# Varying a nanobody against a Kribbella arsenate reductase

Target, arsenate reductase from Kribbella (possibly one domain of it): MTDHLAWAPAACTLPTAEQPLRVAEFDQLFADHLRNANRVDPQTLDLTLAAEARDTTADLTARESECCSFFAFTLTEPTDGHFHLRIGVPPTQVAVLDGLADRLPA

Starting nanobody (VHH): QVQLQESGGGLVQAGGSLRLSCTTSGFISSIHSYSWFRQAPGEEREFVGRISEYSDYTRYADSVKGRFTISRDNAKNTFYLQMNSLKTEDTAVYYCAARDLRTLLLYWGQGTQVTVSS

Structure prediction before any mutation:
């Protein structure tokens, strides 16, 4: 047996409940622009963000997806001053959404 | 509105154990997680631990990790804090809380006193 599978870059690890998002700028994004959240189901978290944050959110989620990620990110078009970021995970990663929700500003 | 009520507090010798209960009532369909906090006199309220509504995810403060355990009994609408190997530093009023993710607010119980004597 030999591990010739491509080794991820040193900064590219799978999300965990302890570190669900690796792109550090998410903390500031949420502190500044998060309006509320809704756990749609065990695999889906819906975040409502201020409309002005849409381009930044698109950039951050794209960078997060480049780094060994199982997240499914969907952004809506802004309406009435806000937009939605929907975050999906596989069934085996529900605890990662719990970790993410735990880190949202209260 | 969700309501929370703690029970099980009291006086216990250092090294002993105590189990706190938090019973929830009212409308709770949007609650994401359940937590324990504590507050010693003259100090700010401190996070103790949290358990998810949706998975087996738990998180504990470093000061209690390995000694305290949170569990749930959904049939009784109750969650628990099992406190083992108690220290005098654990003396505080303990509060249970429920987190409503839609409003980003915590709902609090009234608190129960835990006193650990040496």
């Amino acid at each position: 047996m030999t591990d010739h599978l491509a080794w991820a870059p040193a900064a590219c690890t799978l999300p965990t409940a302890e570190q669900p998002l690796r792109v550090a700028e998410f903390d500031q994004l949420f502190a500044d622009h998060l309006r509320n959240a809704n756990r749609v189901d065990p695999q889906t978290l819906d975040l409502t963000l201020a409309a002005e944050a849409r381009d930044t959110t698109a950039d951050l989620t794209a960078r997060e997806s480049e780094c060994c990620s199982f997240f499914a990110f969907t952004l809506t078009e802004p309406t009435d001053g806000h937009f939605h970021l929907r975050i999906g995970v596989p069934p085996t990663q529900v605890a990662v959404l719990d970790g993410l929700a735990d880190r949202l500003p209260a | 509105q969700v309501q929370l009520q703690e029970s099980g507090g009291g006086l216990v010798q250092a090294g002993g154990s105590l189990r706190l209960s938090c019973t929830t009532s009212g409308f709770i369909s949007s609650i994401h997680s359940y937590s324990w906090f504590r507050q010693a006199p003259g100090e700010e309220r401190e996070f103790v631990g949290r358990i998810s509504e949706y998975s087996d995810y738990t998180r504990y403060a470093d000061s209690v990790k390995g000694r305290f355990t949170i569990s749930r009994d959904n049939a009784k609408n109750t969650f628990y804090l099992q406190m083992n190997s108690l220290k005098t530093e654990d003396t505080a009023v303990y509060y249970c809380a429920a987190r409503d993710l839609r409003t980003l607010l915590l709902y609090w119980g009234q608190g129960t006193q835990v006193t650990v004597s040496s």

The site spans a target helix bearing D98, A101 and D102, strand residues including R35, A37 and R39, and nearby loops. The binder's CDR2 loop faces the two aspartates, CDR1 reaches R39, and CDR3 runs alongside A37. Numbering is sequential along each chain, not by an antibody scheme.

All structures and binding outcomes here are computed, not measured. Each variant is built on and compared with the template, meaning the best design so far.

## Variant 1: S52A+R102N

Per the model, binding after S52A+R102N falls below the template's. Binder S52 hydrogen-bonds to target D98, which an alanine side chain cannot do, while binder R102 pairs backbones with target A37. The variant has no reliable pose, so blaming the missing hydroxyl is only an inference.

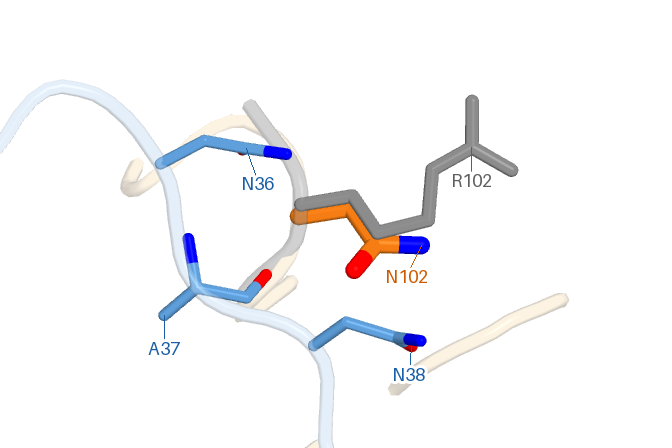
R102N near target N36, A37 and N38, with the old side chain gray, the new one orange and target residues blue. Only one of the repeated predictions is pictured each time, with dashes for its possible hydrogen bonds; only those that persist from model to model count as bonds in the text.

## Variant 2: R99V+L104W

Once R99V+L104W is in the sequence, predicted affinity is far lower. Binder R99 hydrogen-bonds to the backbone of target A101 and L104, and the binder's own L104 rests against target N36 and A106. Valine cannot supply those bonds and tryptophan may be too bulky, but no dependable structure separates these explanations.

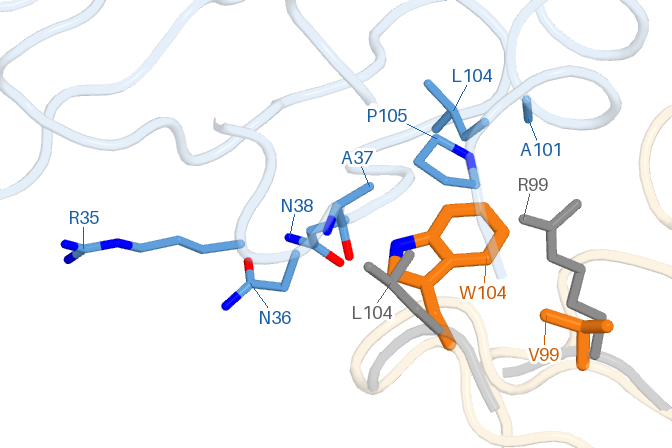
R99V+L104W, overlaid on the template's pose, near target N36, A101 and L104.

## Variant 3: Y54S

For the Y54S variant, binding is expected to deteriorate sharply. The ring of binder Y54 lies against target R39 and P42. With serine the model finds no convincing placement, suggesting that this broad contact matters and a small hydroxyl cannot replace it.

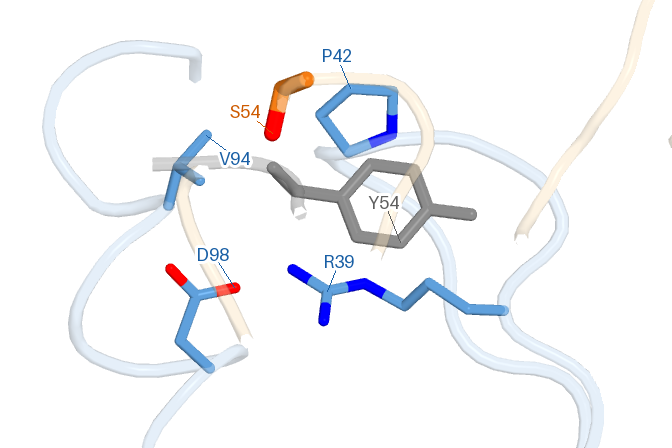
Y54S beside target R39, P42, V94 and D98.

## Variant 4: S55T+L101V

As long as S55T+L101V is included, the binder is predicted to trail the template badly. Binder S55 hydrogen-bonds to target D98, and binder L101 meets target A37 through packing and a backbone bond. Both replacements branch close to the backbone and may fit awkwardly, though their contacts are unresolved.

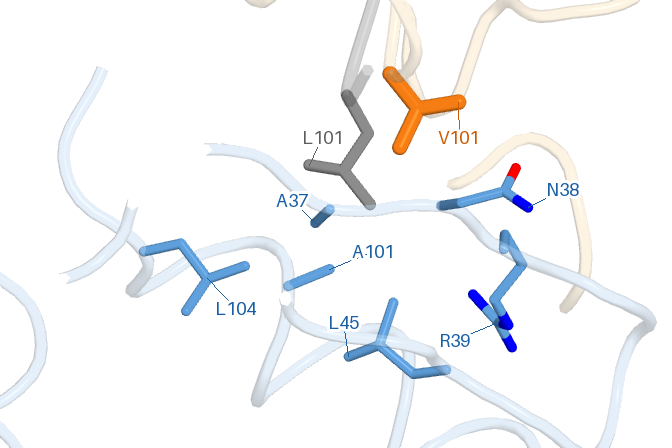
L101V, overlaid on the template's pose, near target A37, L45 and A101.

## Variant 5: S55R+R59S

Modelled binding moves steeply downward after S55R+R59S. The pair removes binder R59's salt bridge to target D102 and the serine that bonds to target D98. The pose becomes uncertain, so a new arginine near these acids apparently does not compensate.

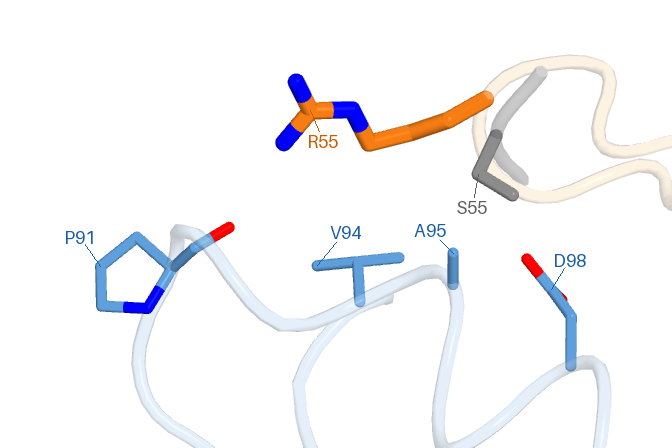
S55R, overlaid on the template's pose, near target V94, A95 and D98.

## Variant 6: S52L+L101F

With S52L+L101F in place, computed affinity is lower. Leucine cannot reproduce binder S52's hydrogen bond to target D98, and phenylalanine needs more room than the leucine beside target A37. Either could be responsible, as the model cannot place this variant securely.

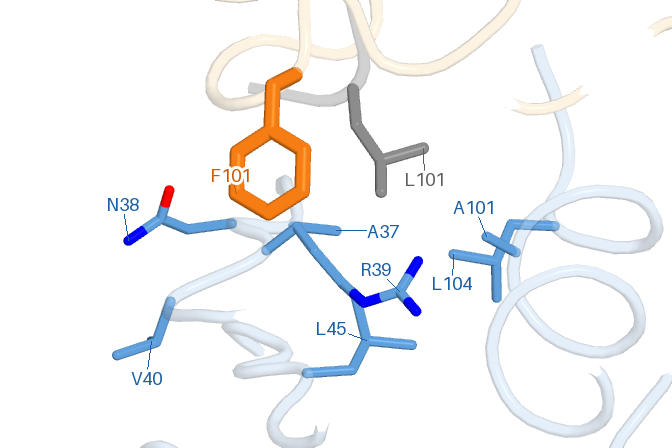
L101F, overlaid on the template's pose, near target A37, L45 and A101.

## Variant 7: S55R+R102P

For S55R+R102P, predicted binding deteriorates greatly. Proline has no backbone NH and restricts the loop, which may disturb the bond between binder position 102 and target A37. The serine partner of target D98 at binder position 55 also goes, and no trustworthy pose emerges.

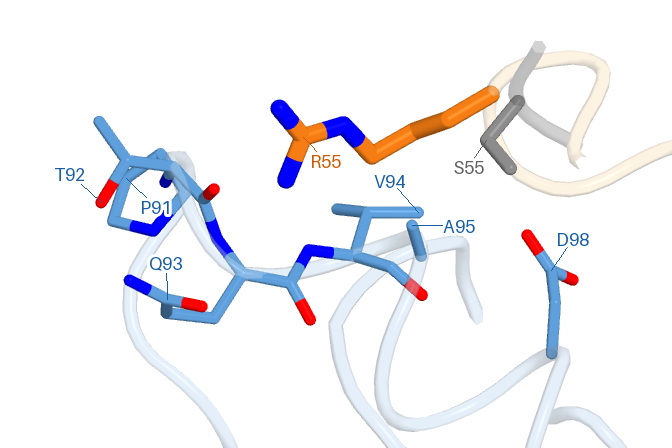
S55R, overlaid on the template's pose, near target P91, V94, A95 and D98.

## Variant 8: S52I+Y54W

Carrying S52I+Y54W, the binder is expected to underperform the template by a wide margin. Isoleucine removes a hydroxyl that bonds to target D98, while tryptophan enlarges the ring facing target R39 and P42. The new contacts are unknown, and the pair cannot show whether tryptophan alone is tolerated.

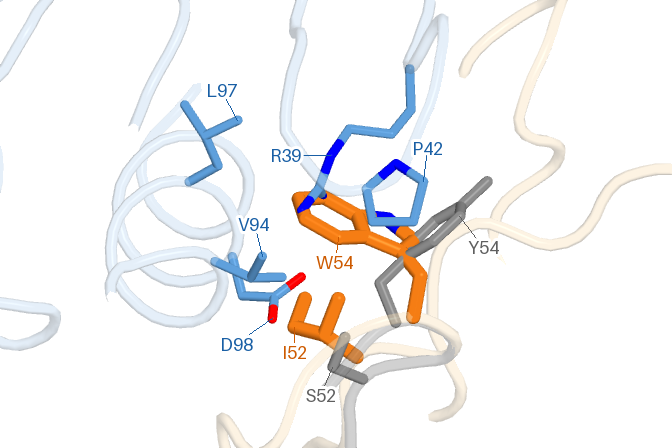
S52I+Y54W, overlaid on the template's pose, near target R39, P42 and D98.

## Variant 9: H32Q+L101M

Per the model, binding moves upward after H32Q+L101M, and this variant becomes the template. Like histidine, binder Q32 hydrogen-bonds to target R39 and touches A101, but it also bonds to target D98. An amide both accepts and donates hydrogen bonds, which may suit a spot between opposite charges.

Binder M101 lies against target A37 and A101, without leucine's backbone bond to A37. Elsewhere, binder S33 gains a bond to target D102, and binder S52 switches its bond from D98 to D102. Binder S55 now touches target V94, while binder Y57 loses its D98 contact and D102 bond. Neither mutation can take sole credit.

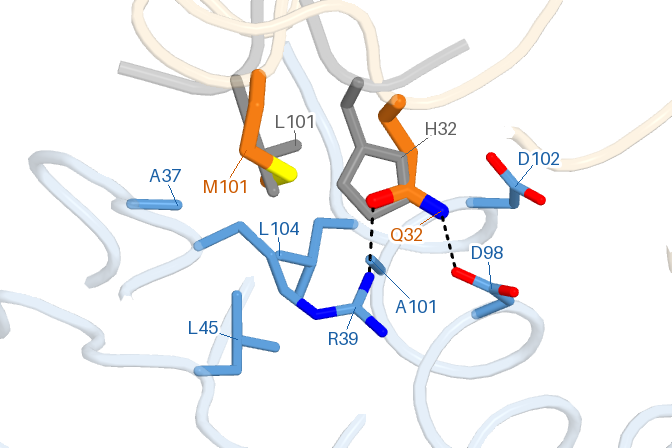
H32Q+L101M among target A37, R39, D98 and A101.

## Variant 10: S33F

Once S33F is in the sequence, predicted affinity is higher, and the mutation joins the template. Binder position 33 trades a hydrogen bond to target D102 for a ring pressed against target A101 and D102, plausibly covering more of the helix.

CDR2 adjusts too: S52 returns its bond from target D102 to D98, and Y57 recovers its D98 contact and D102 bond. Binder R50 loses packing against D102 but keeps the salt bridge, and binder S55 loses a backbone bond to D98.

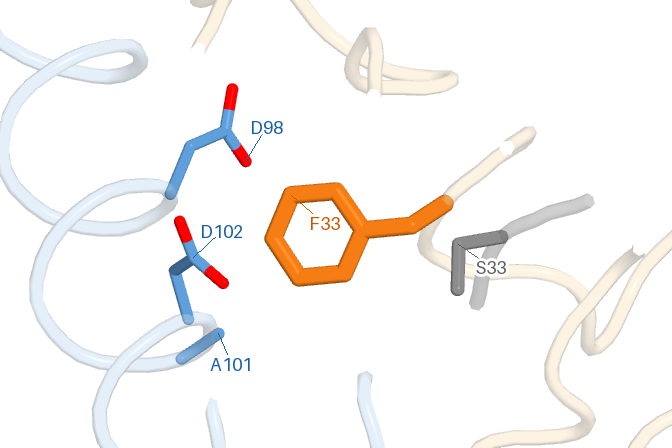
S33F beside target D98, A101 and D102.

## Variant 11: S52Y

For the S52Y variant, modelled binding deteriorates severely. Binder S52 sits against target D98 and hydrogen-bonds to it, whereas tyrosine yields no settled pose. Its hydroxyl lies beyond a large ring, so this position probably needs a donor with short reach.

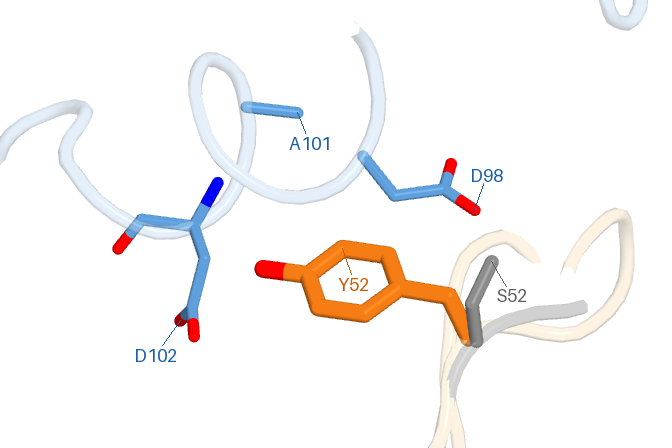
S52Y, overlaid on the template's pose, near target D98, A101 and D102.

## Variant 12: Y57K

As long as Y57K is included, the binder is predicted to fall far short of the template. Binder Y57 covers target A95, D98, G99 and D102 and hydrogen-bonds to D102. Lysine complements the acids in charge, yet gives no reliable complex. A flat ring probably fits better over the glycine in this helix.

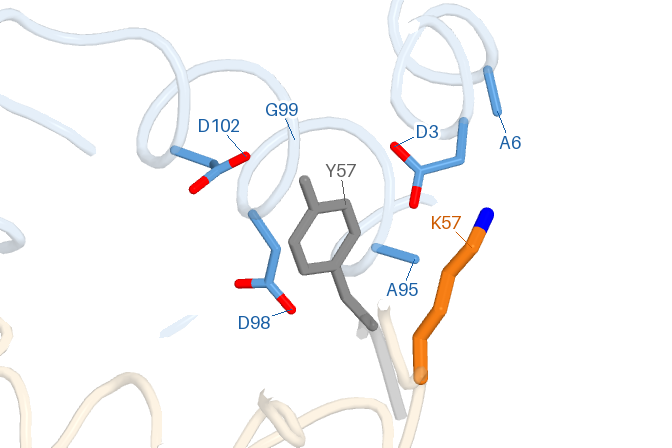
Y57K near target A95, D98, G99 and D102.

## Variant 13: Y57N+L104D

Computed binding drops steeply after Y57N+L104D, leaving the pose in doubt. Asparagine is too small to match tyrosine's coverage of the target helix. Binder L104 only grazes target P105 and A106, so losing the ring seems the likelier cause, although the added negative charge may contribute.

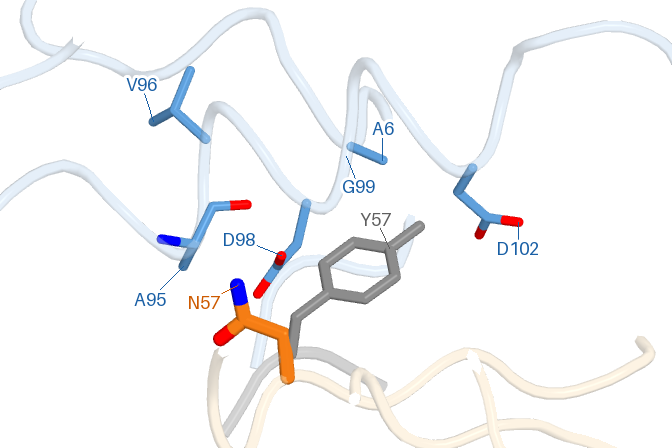
Y57N, overlaid on the template's pose, near target A95, D98, G99 and D102.

## Variant 14: F33M+R102V

With F33M+R102V in the sequence, expected affinity is lower. Binder M33 touches target D98 and D102, giving up phenylalanine's contact with A101. Binder R102 leans on target N38 in the template, but valine finds no lasting partner. Binder Q32 also loses its D98 bond and A101 contact, so the cost may be spread over both loops.

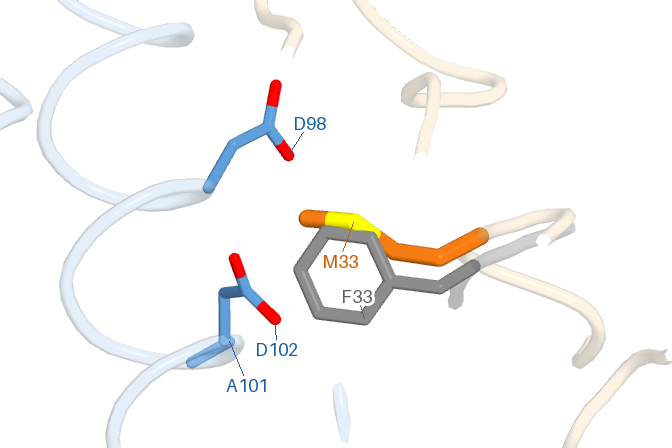
F33M beside target D98, A101 and D102.

## Variant 15: R50T

For the R50T variant, binding is predicted to weaken greatly. Binder R50 forms a salt bridge with target D102, which short, neutral threonine cannot do. The model no longer settles on a pose, suggesting that binder R59's bridge to the same aspartate is not enough.

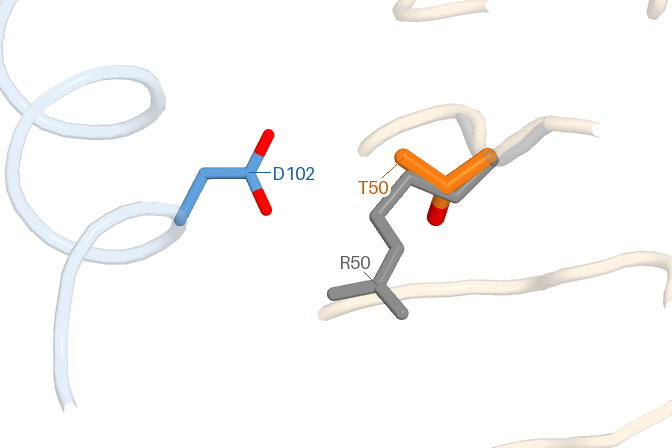
R50T, overlaid on the template's pose, near target D102.

## Variant 16: M101L+T103R

With M101L+T103R included, the binder is expected to outbind the template, and both mutations are kept. Binder M101 by now only brushes the target, whereas leucine sits against target A37 and A101. Binder T103 has no stable contact, but arginine lies along target R35 and hydrogen-bonds to the backbone of L34 and R35. Its length may provide an extra anchor, though the two effects cannot be separated.

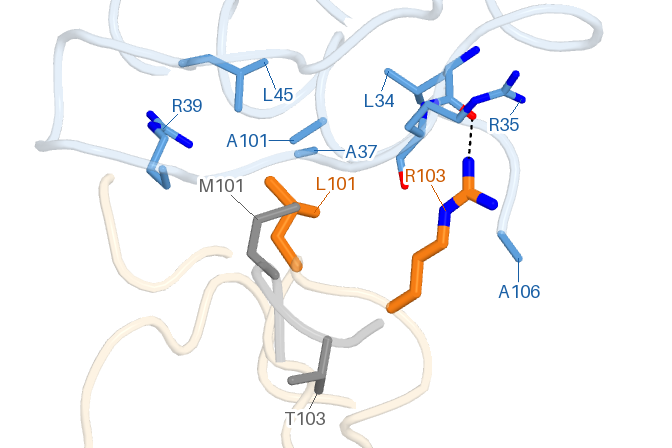
M101L+T103R near target L34, R35, A37 and A101.

## The resulting design

Variant 16 is the best overall: QVQLQESGGGLVQAGGSLRLSCTTSGFISSIQFYSWFRQAPGEEREFVGRISEYSDYTRYADSVKGRFTISRDNAKNTFYLQMNSLKTEDTAVYYCAARDLRRLLLYWGQGTQVTVSS

It carries H32Q+S33F+T103R, with position 101 back at leucine. Its predicted binding is far better than the starting design's, and the model has moderate confidence in the interface.

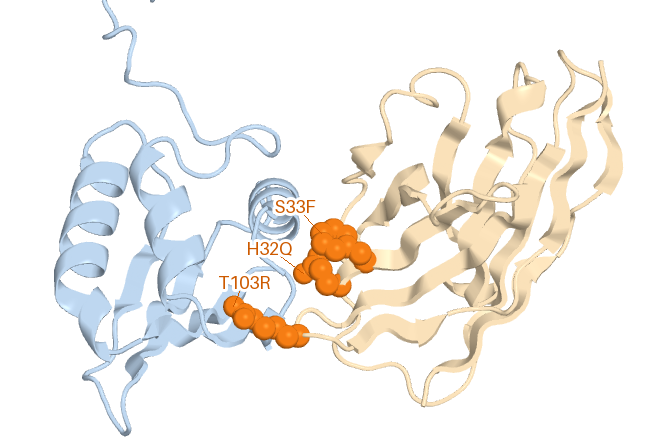
The final complex, with the target pale blue, the binder pale orange and side chains that differ from the start as orange spheres.

## What this target wants from a binder

The predictions favor a binder that surrounds target D98 and D102. Binder R50 and R59 form salt bridges with D102, while the small polar S52 and S55 hydrogen-bond to D98. Aromatic rings supply the packing: binder F33 and Y57 on the helix, and binder Y54 on target R39 and P42. Single mutations support the choices at 33, 50, 52, 54 and 57.

On the weaker evidence of paired mutations, the predictions also favor an amide at binder position 32 linking target R39 and D98, leucine at 101 against target A37 and A101, and a long hydrogen-bond donor at 103 reaching the backbone of target L34 and R35.

They disfavor removing the rings or the salt-bridging arginines, and every variant replacing binder S52, S55, R99 or R102 fares worse, mostly alongside a second mutation. Positive charge near the acidic helix does not appear sufficient in itself: the favored side chains also match the shape and reach of their positions.